# Changing a minibinder against ShcF, residue by residue

The target is ShcF, a type III chaperone protein from Pseudomonas.

Target sequence: MQPDHFQSFARLIIKQYPDTPQIPEAEKHPVYLLTFGADVDIHLIGSQPRYLNLVATFPAPKPWLTPEGLSALLAGNIFSLQHPVMMAGLDAGSGNMVLSLRQSLDELTDETVLPLFEGFVRQAIDFHSGNILPPSQTQIEPSTGVARRTSLSTRNNPSSLTQEKTRA

Starting minibinder: MTKEELIEEIRKILESNPDFKFIAYILYVYLDYFSEEELAYFLKKLKNPKGEDPREIFREVYKRLRQ

The two are predicted to dock like this:
Amino acid sequence: MQPDHFQSFARLIIKQYPDTPQIPEAEKHPVYLLTFGADVDIHLIGSQPRYLNLVATFPAPKPWLTPEGLSALLAGNIFSLQHPVMMAGLDAGSGNMVLSLRQSLDELTDETVLPLFEGFVRQAIDFHSGNILPPSQTQIEPSTGVARRTSLSTRNNPSSLTQEKTRA
Amino acid sequence: MTKEELIEEIRKILESNPDFKFIAYILYVYLDYFSEEELAYFLKKLKNPKGEDPREIFREVYKRLRQ
Repeated sequence: MQPDHFQSFARLIIKQYPDTPQIPEAEKHPVYLLTFGADVDIHLIGSQPRYLNLVATFPAPKPWLTPEGLSALLAGNIFSLQHPVMMAGLDAGSGNMVLSLRQSLDELTDETVLPLFEGFVRQAIDFHSGNILPPSQTQIEPSTGVARRTSLSTRNNPSSLTQEKTRA
Repeated sequence: MTKEELIEEIRKILESNPDFKFIAYILYVYLDYFSEEELAYFLKKLKNPKGEDPREIFREVYKRLRQ
């Protein structure tokens, strides 16, 4: 009998949001929803055996609907050294963006699942903000702040003041 | 209606209405796990959406699941 790692990880994630009703001990639904702000929906999906799927949906900001925005979406989906890979797209029928990633449950631990989820949320919020500018790759800024980055190359880490992925 | 009948009616509406096509993609994952009460409520809202945002309809159904 395989352990239900999805349920364990979903509970860890949802526990971080105390304003959200918690999962009853006996419940075993393979899908959960968290909504950030007014309209960024994040789905936790465990219906595929051995995988956690994260899916973000929200109305596409106008900058993403321009030729420049569409080109940036395509460019962002070409190559990434980040793991797991995140895909970003546009559903033409509804005008919503869809971001998704799929992560093997066997690769997750209680210590890695929250950073994964938080990184995905930050990416979704960054896309929702409508910032389509290519990474400036500003190497060193003459500022008191350490390394601030705005970049499509950081799609697994939404643009924020948090540390970039260093070699820890 | 049985749960299976509710699911089938919901699928027919989602597949026939371009305004719901996006949420149909996501909702196929959820349908087997909603209760008959949530499915009945969802079906009721889908039959009379009155221009409501499909994502908001889904959020309402999901909130009922968690109560």

Nothing here rests on measured binding: every structure and outcome is a prediction.

Round 1. The first replacement is F to M at position 34, a binder loop site with no steady target contact. Modeling suggests that the binder gains affinity, so this variant becomes the baseline. M34 makes no steady contact either, but the binder's I23 now rests on target T57. Any benefit is probably indirect.

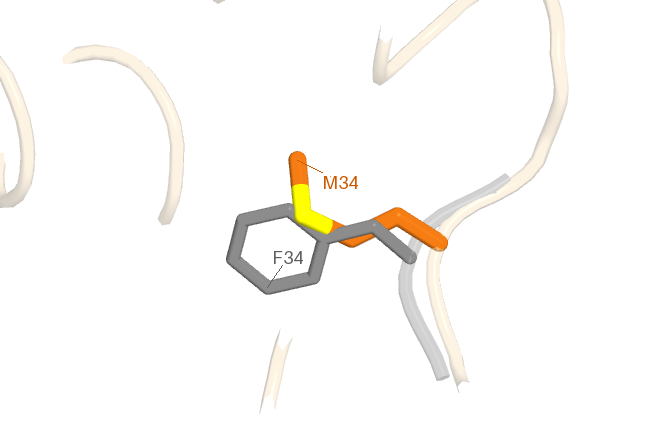
F to M at position 34, with the old side chain gray and the new one orange; target residues, blue in these close-ups, are too distant to appear. Only one of the repeated predictions is pictured each time, with dashes for its possible hydrogen bonds; the text goes by what most predictions agree on, which may be fewer bonds.

Round 2. F to G at position 22 removes a loop ring that lies against target T57, D91 and N96. The predicted effect on binding is very harmful. G22 only grazes target D91, S94 and N96, and binder I23 leaves T57. Glycine has no side chain to cover this patch, and may also loosen the loop.

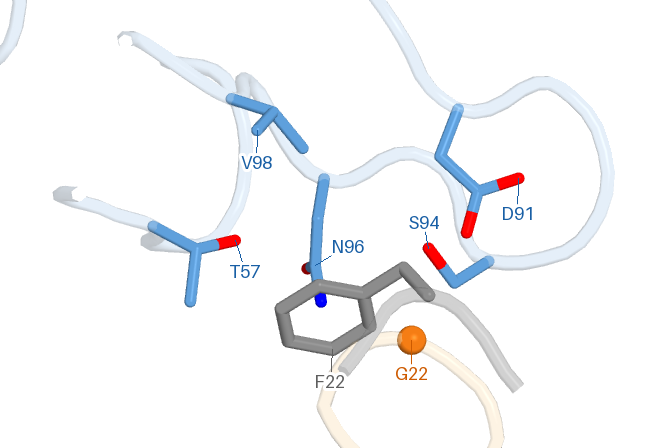
F to G at position 22, with target T57, D91, S94, N96 and V98.

Round 3. Y to M at position 62 changes a helix 4 residue that presses on target Y32 and L33 and hydrogen-bonds to the L33 backbone. The variant is expected to fall far short of the baseline. No reliable bound pose emerges. Methionine lacks both the ring and the hydroxyl, which likely work together to grip this strand.

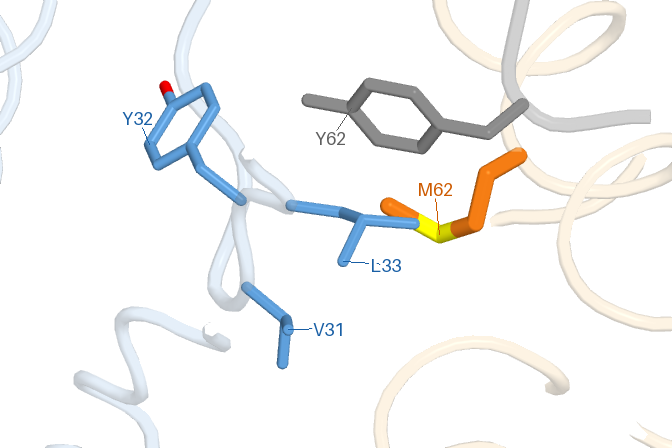
Y to M at position 62, with target V31, Y32 and L33.

Round 4. Next is R to K at position 59, in helix 4. The arginine touches target T35, hydrogen-bonds to the A38 backbone and forms a salt bridge with D41. Predicted binding drops sharply, and the binder's placement becomes uncertain. Lysine keeps the charge, so the site probably needs arginine's reach and its broad, hydrogen-bonding guanidinium group.

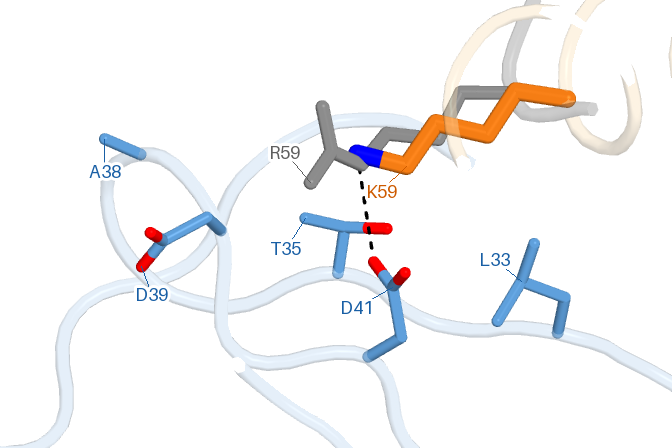
R to K at position 59, with target T35, A38 and D41.

Round 5. R to N at position 55 alters a helix 4 residue that pairs with target D39 and D41, hydrogen-bonds to the D39 backbone and lies on T57 and P59. In the model, the binder loses much of its affinity. N55 hydrogen-bonds to target T57 but keeps none of the other interactions, and binder R59 loses its bond to A38. Asparagine may be too short here, besides being uncharged.

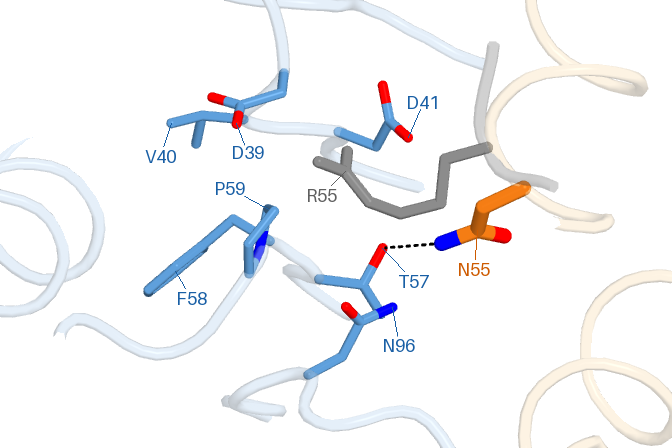
R to N at position 55, with target D39, D41, T57 and P59.

Round 6. I to F at position 26 enlarges a helix 2 side chain that sits on target H43 and V55. This is predicted to do serious harm to binding. F26 keeps H43 but trades V55 for T57, which binder I23 no longer touches. The ring may crowd its neighbor where isoleucine fits.

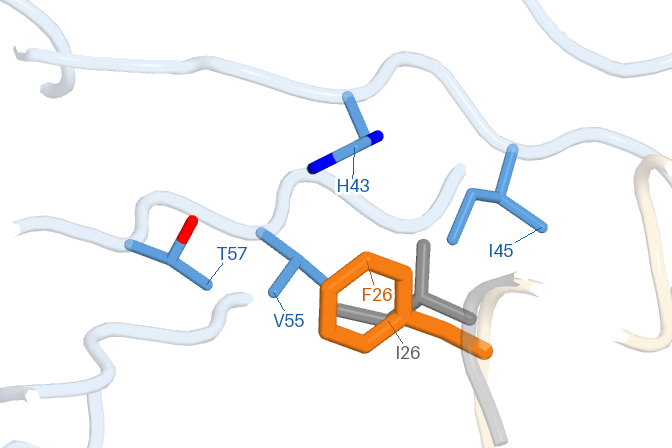
I to F at position 26, with target H43, I45, V55 and T57.

Round 7. R to A at position 59 trims the arginine that engages target T35, A38 and D41. The variant is expected to bind far more weakly than the baseline, and the model finds no dependable pose. A methyl group can supply neither the salt bridge nor the side-chain hydrogen bond, which plausibly explains the loss.

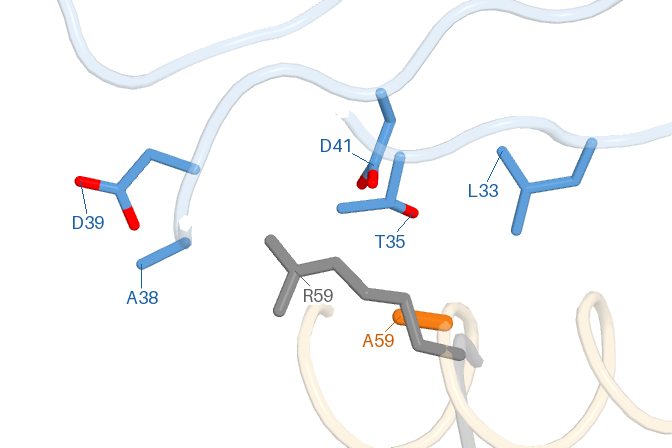
R to A at position 59, overlaid on the baseline's pose, with target T35, A38 and D41.

Round 8. L to M at position 65 changes a helix 4 residue with no steady target contact in the baseline. Predicted binding goes up greatly, and the baseline now carries M34 and M65. The new methionine only brushes target H29, but binder I26 reaches target I45 and binder V29 reaches S47. Meanwhile, binder R55 loses its D41 salt bridge and its bond to the D39 backbone. The flexible methionine may let helix 2 settle better, though the contacts do not fully explain so large a gain.

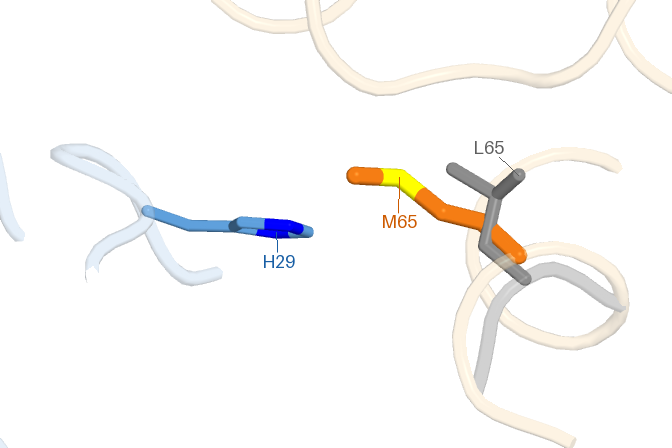
L to M at position 65, with target H29.

Round 9. I to F at position 23 puts a ring in the binder's loop, where isoleucine rests on target H43 and T57. Modeling suggests a large loss of affinity. F23 finds no steady contact, and binder F22 comes away from target T57, S94 and N96, although R55 recovers its bonds. A poor fit here seems to disturb the neighboring residue too.

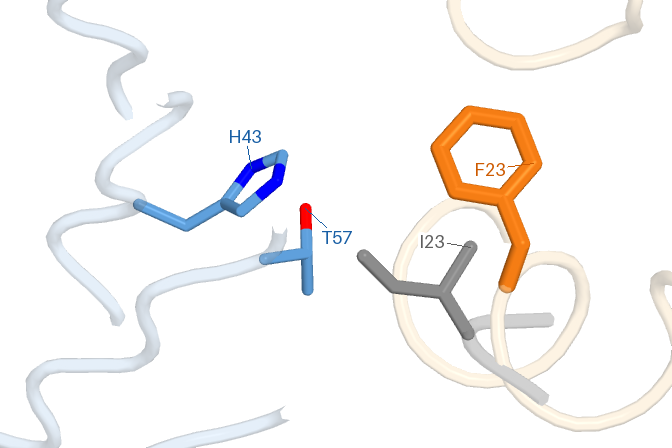
I to F at position 23, with target H43 and T57.

Round 10. Y to H at position 62 swaps the ring that holds target Y32 and L33 for a smaller one. The computed effect on binding is strongly negative. H62 still touches L33, but loses Y32 and the backbone hydrogen bond. Together with round 3, this suggests that tyrosine's size and hydroxyl are hard to substitute.

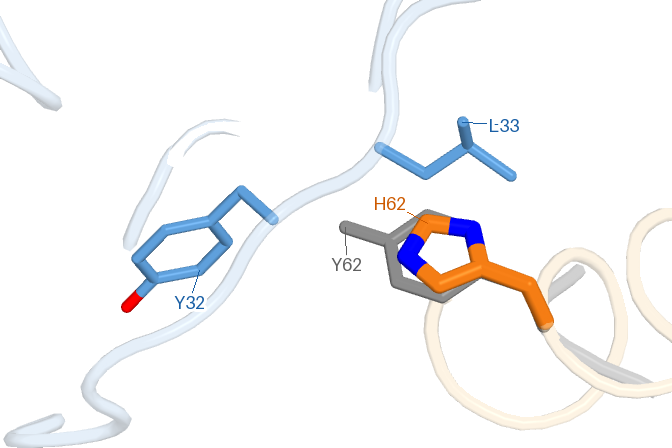
Y to H at position 62, with target Y32 and L33.

Round 11. F to L at position 58 shrinks a helix 4 residue that leans on target L33. The variant is expected to trail the baseline by a wide margin. L58 loses L33 and barely reaches target H43, while binder Y30 loses its hydrogen bonds to H43 and the Y32 backbone. The phenyl ring may both cover L33 and keep Y30 in position.

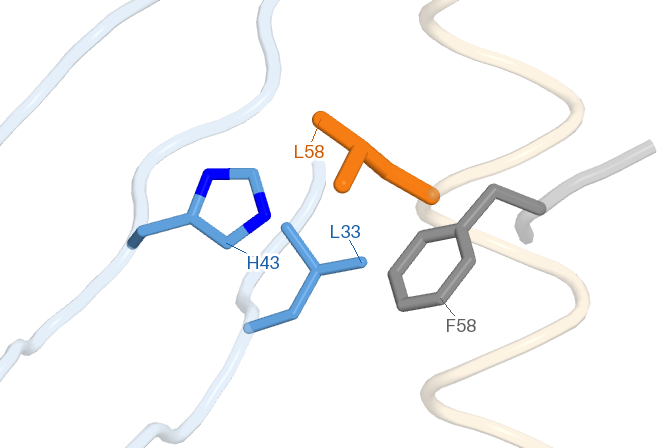
F to L at position 58, with target L33 and H43.

Round 12. R to N at position 55 returns on the newer baseline, where the arginine simply rests on target P59. Predicted binding falls steeply. N55 just skims target D41 and T57, binder F22 loses S94 and N96, and binder I26 loses I45. With no salt bridge to break this time, arginine's length may be what both rounds are missing.

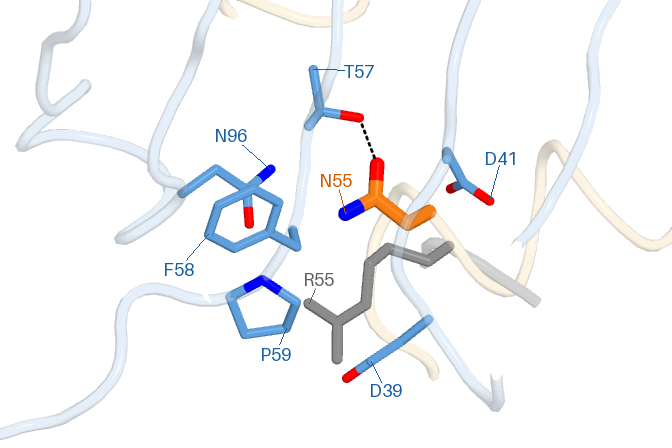
R to N at position 55, with target D41, T57 and P59.

Round 13. I to V at position 23 takes one carbon from the binder side chain lying on target H43 and T57. The modeled binder loses a great deal of affinity. V23 leaves both and only grazes target N96, while binder F22 and I26 shed contacts. Valine appears too small to fill the site.

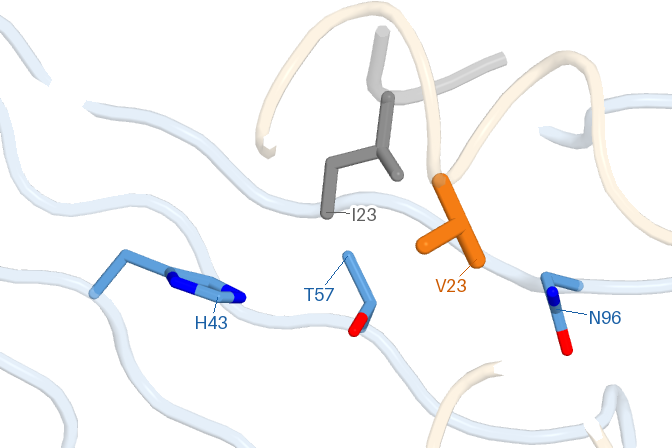
I to V at position 23, with target H43, T57 and N96.

Round 14. F to L at position 22 changes the ring that now spans target T57, D91, S94, N96 and V98. This is predicted to hurt binding, though not drastically. L22 keeps only D91 and V98, and helix 2 loses target I45 and S47. Leucine probably supplies some of the bulk that glycine lacks, without matching a broad, flat ring.

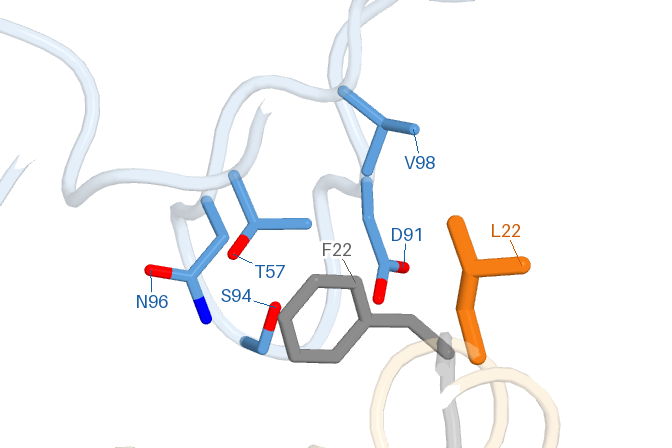
F to L at position 22, with target T57, D91, S94, N96 and V98.

Round 15. R to Q at position 59 puts a neutral amide in place of the arginine that meets target T35, A38 and D41. Expected binding is far below the baseline's, with no trustworthy pose. Glutamine can donate hydrogen bonds but cannot form the salt bridge. Given lysine and alanine as well, the site seems to need charge and shape together.

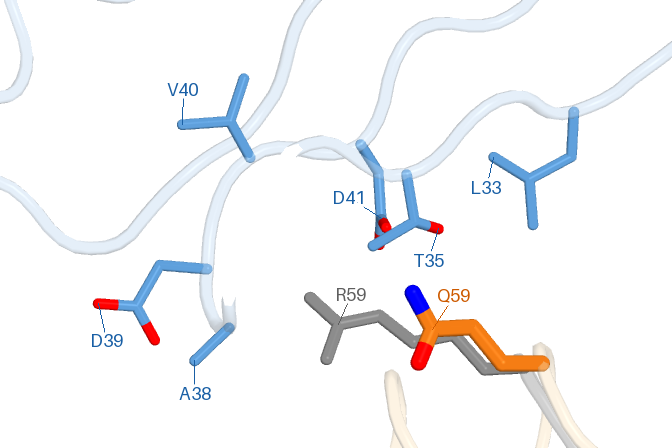
R to Q at position 59, overlaid on the baseline's pose, with target T35, A38 and D41.

Round 16. Y is the next residue tried in the binder's loop: I to Y at position 23, where isoleucine contacts target H43 and T57. Computed binding goes down sharply. Y23 makes only glancing contact with these and D41, and helix 2 loses target I45 and S47. Rings and valine all fare badly, pointing to a close fit around isoleucine.

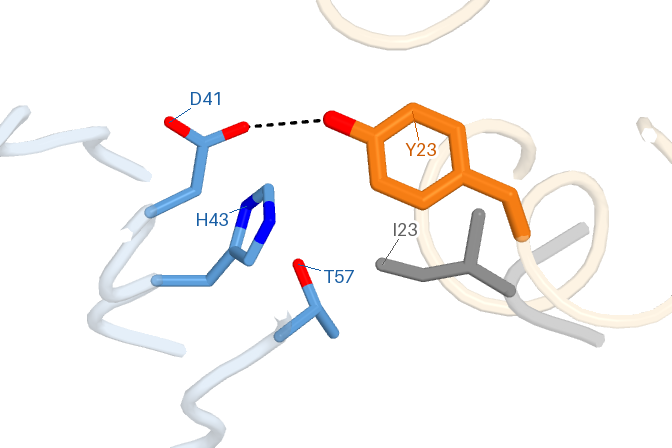
I to Y at position 23, with target D41, H43 and T57.

Round 17. R to L at position 66 changes a helix 4 residue that lies along target P21 and Y32 and forms a salt bridge with E27. Modeling suggests a steep loss of affinity. L66 keeps P21 and adds target P24, but gives up Y32 and E27. The new hydrophobic contact apparently cannot make up for arginine's reach and charge.

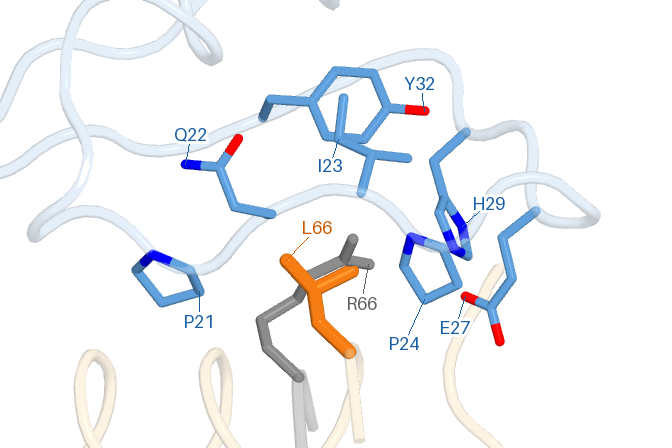
R to L at position 66, with target P21, P24, E27 and Y32.

The best design is the one from round 8, carrying F to M at position 34 and L to M at position 65. It has a confidently modeled interface and is predicted to bind far better than the start.

Final sequence: MTKEELIEEIRKILESNPDFKFIAYILYVYLDYMSEEELAYFLKKLKNPKGEDPREIFREVYKRMRQ

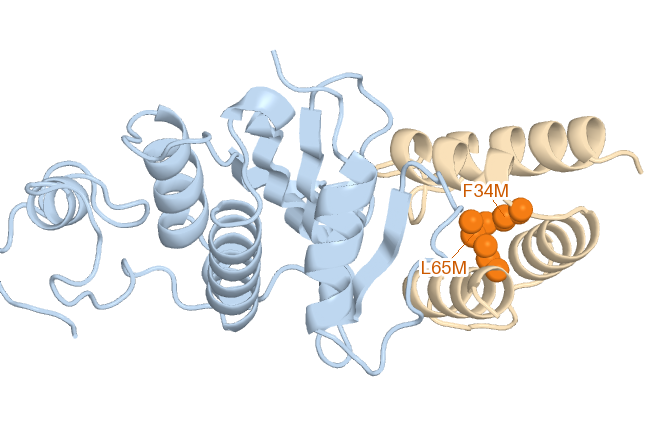
The final complex, with the target pale blue, the binder pale orange and the side chains that differ from the start as orange spheres.

For ShcF, the predictions favor closely fitted hydrophobic side chains on the target's strands, supported by specific polar bonds. In the binder's loop, that means phenylalanine at 22 over target T57, D91 and V98, and isoleucine at 23 against H43 and T57. Helix 2 contributes isoleucine at 26 on target H43, I45 and V55. Its Y30, never replaced here, hydrogen-bonds to H43 and the Y32 backbone.

In helix 4, the models prefer phenylalanine at 58 and tyrosine at 62 around target L33, arginine at 59 for D41 and the A38 backbone, and arginine at 66 for E27 and Y32. Position 55 also favors arginine over asparagine, although its salt bridge to D41 appears dispensable: the best design lacks it, and several weaker variants regain it.

The predictions argue against rings at 23 or 26, smaller residues at 22, 23, 58 or 62, and giving up these arginines, even for lysine at 59. Both predicted gains come from methionine, at 34 and 65, where the side chain makes little or no direct contact with the target.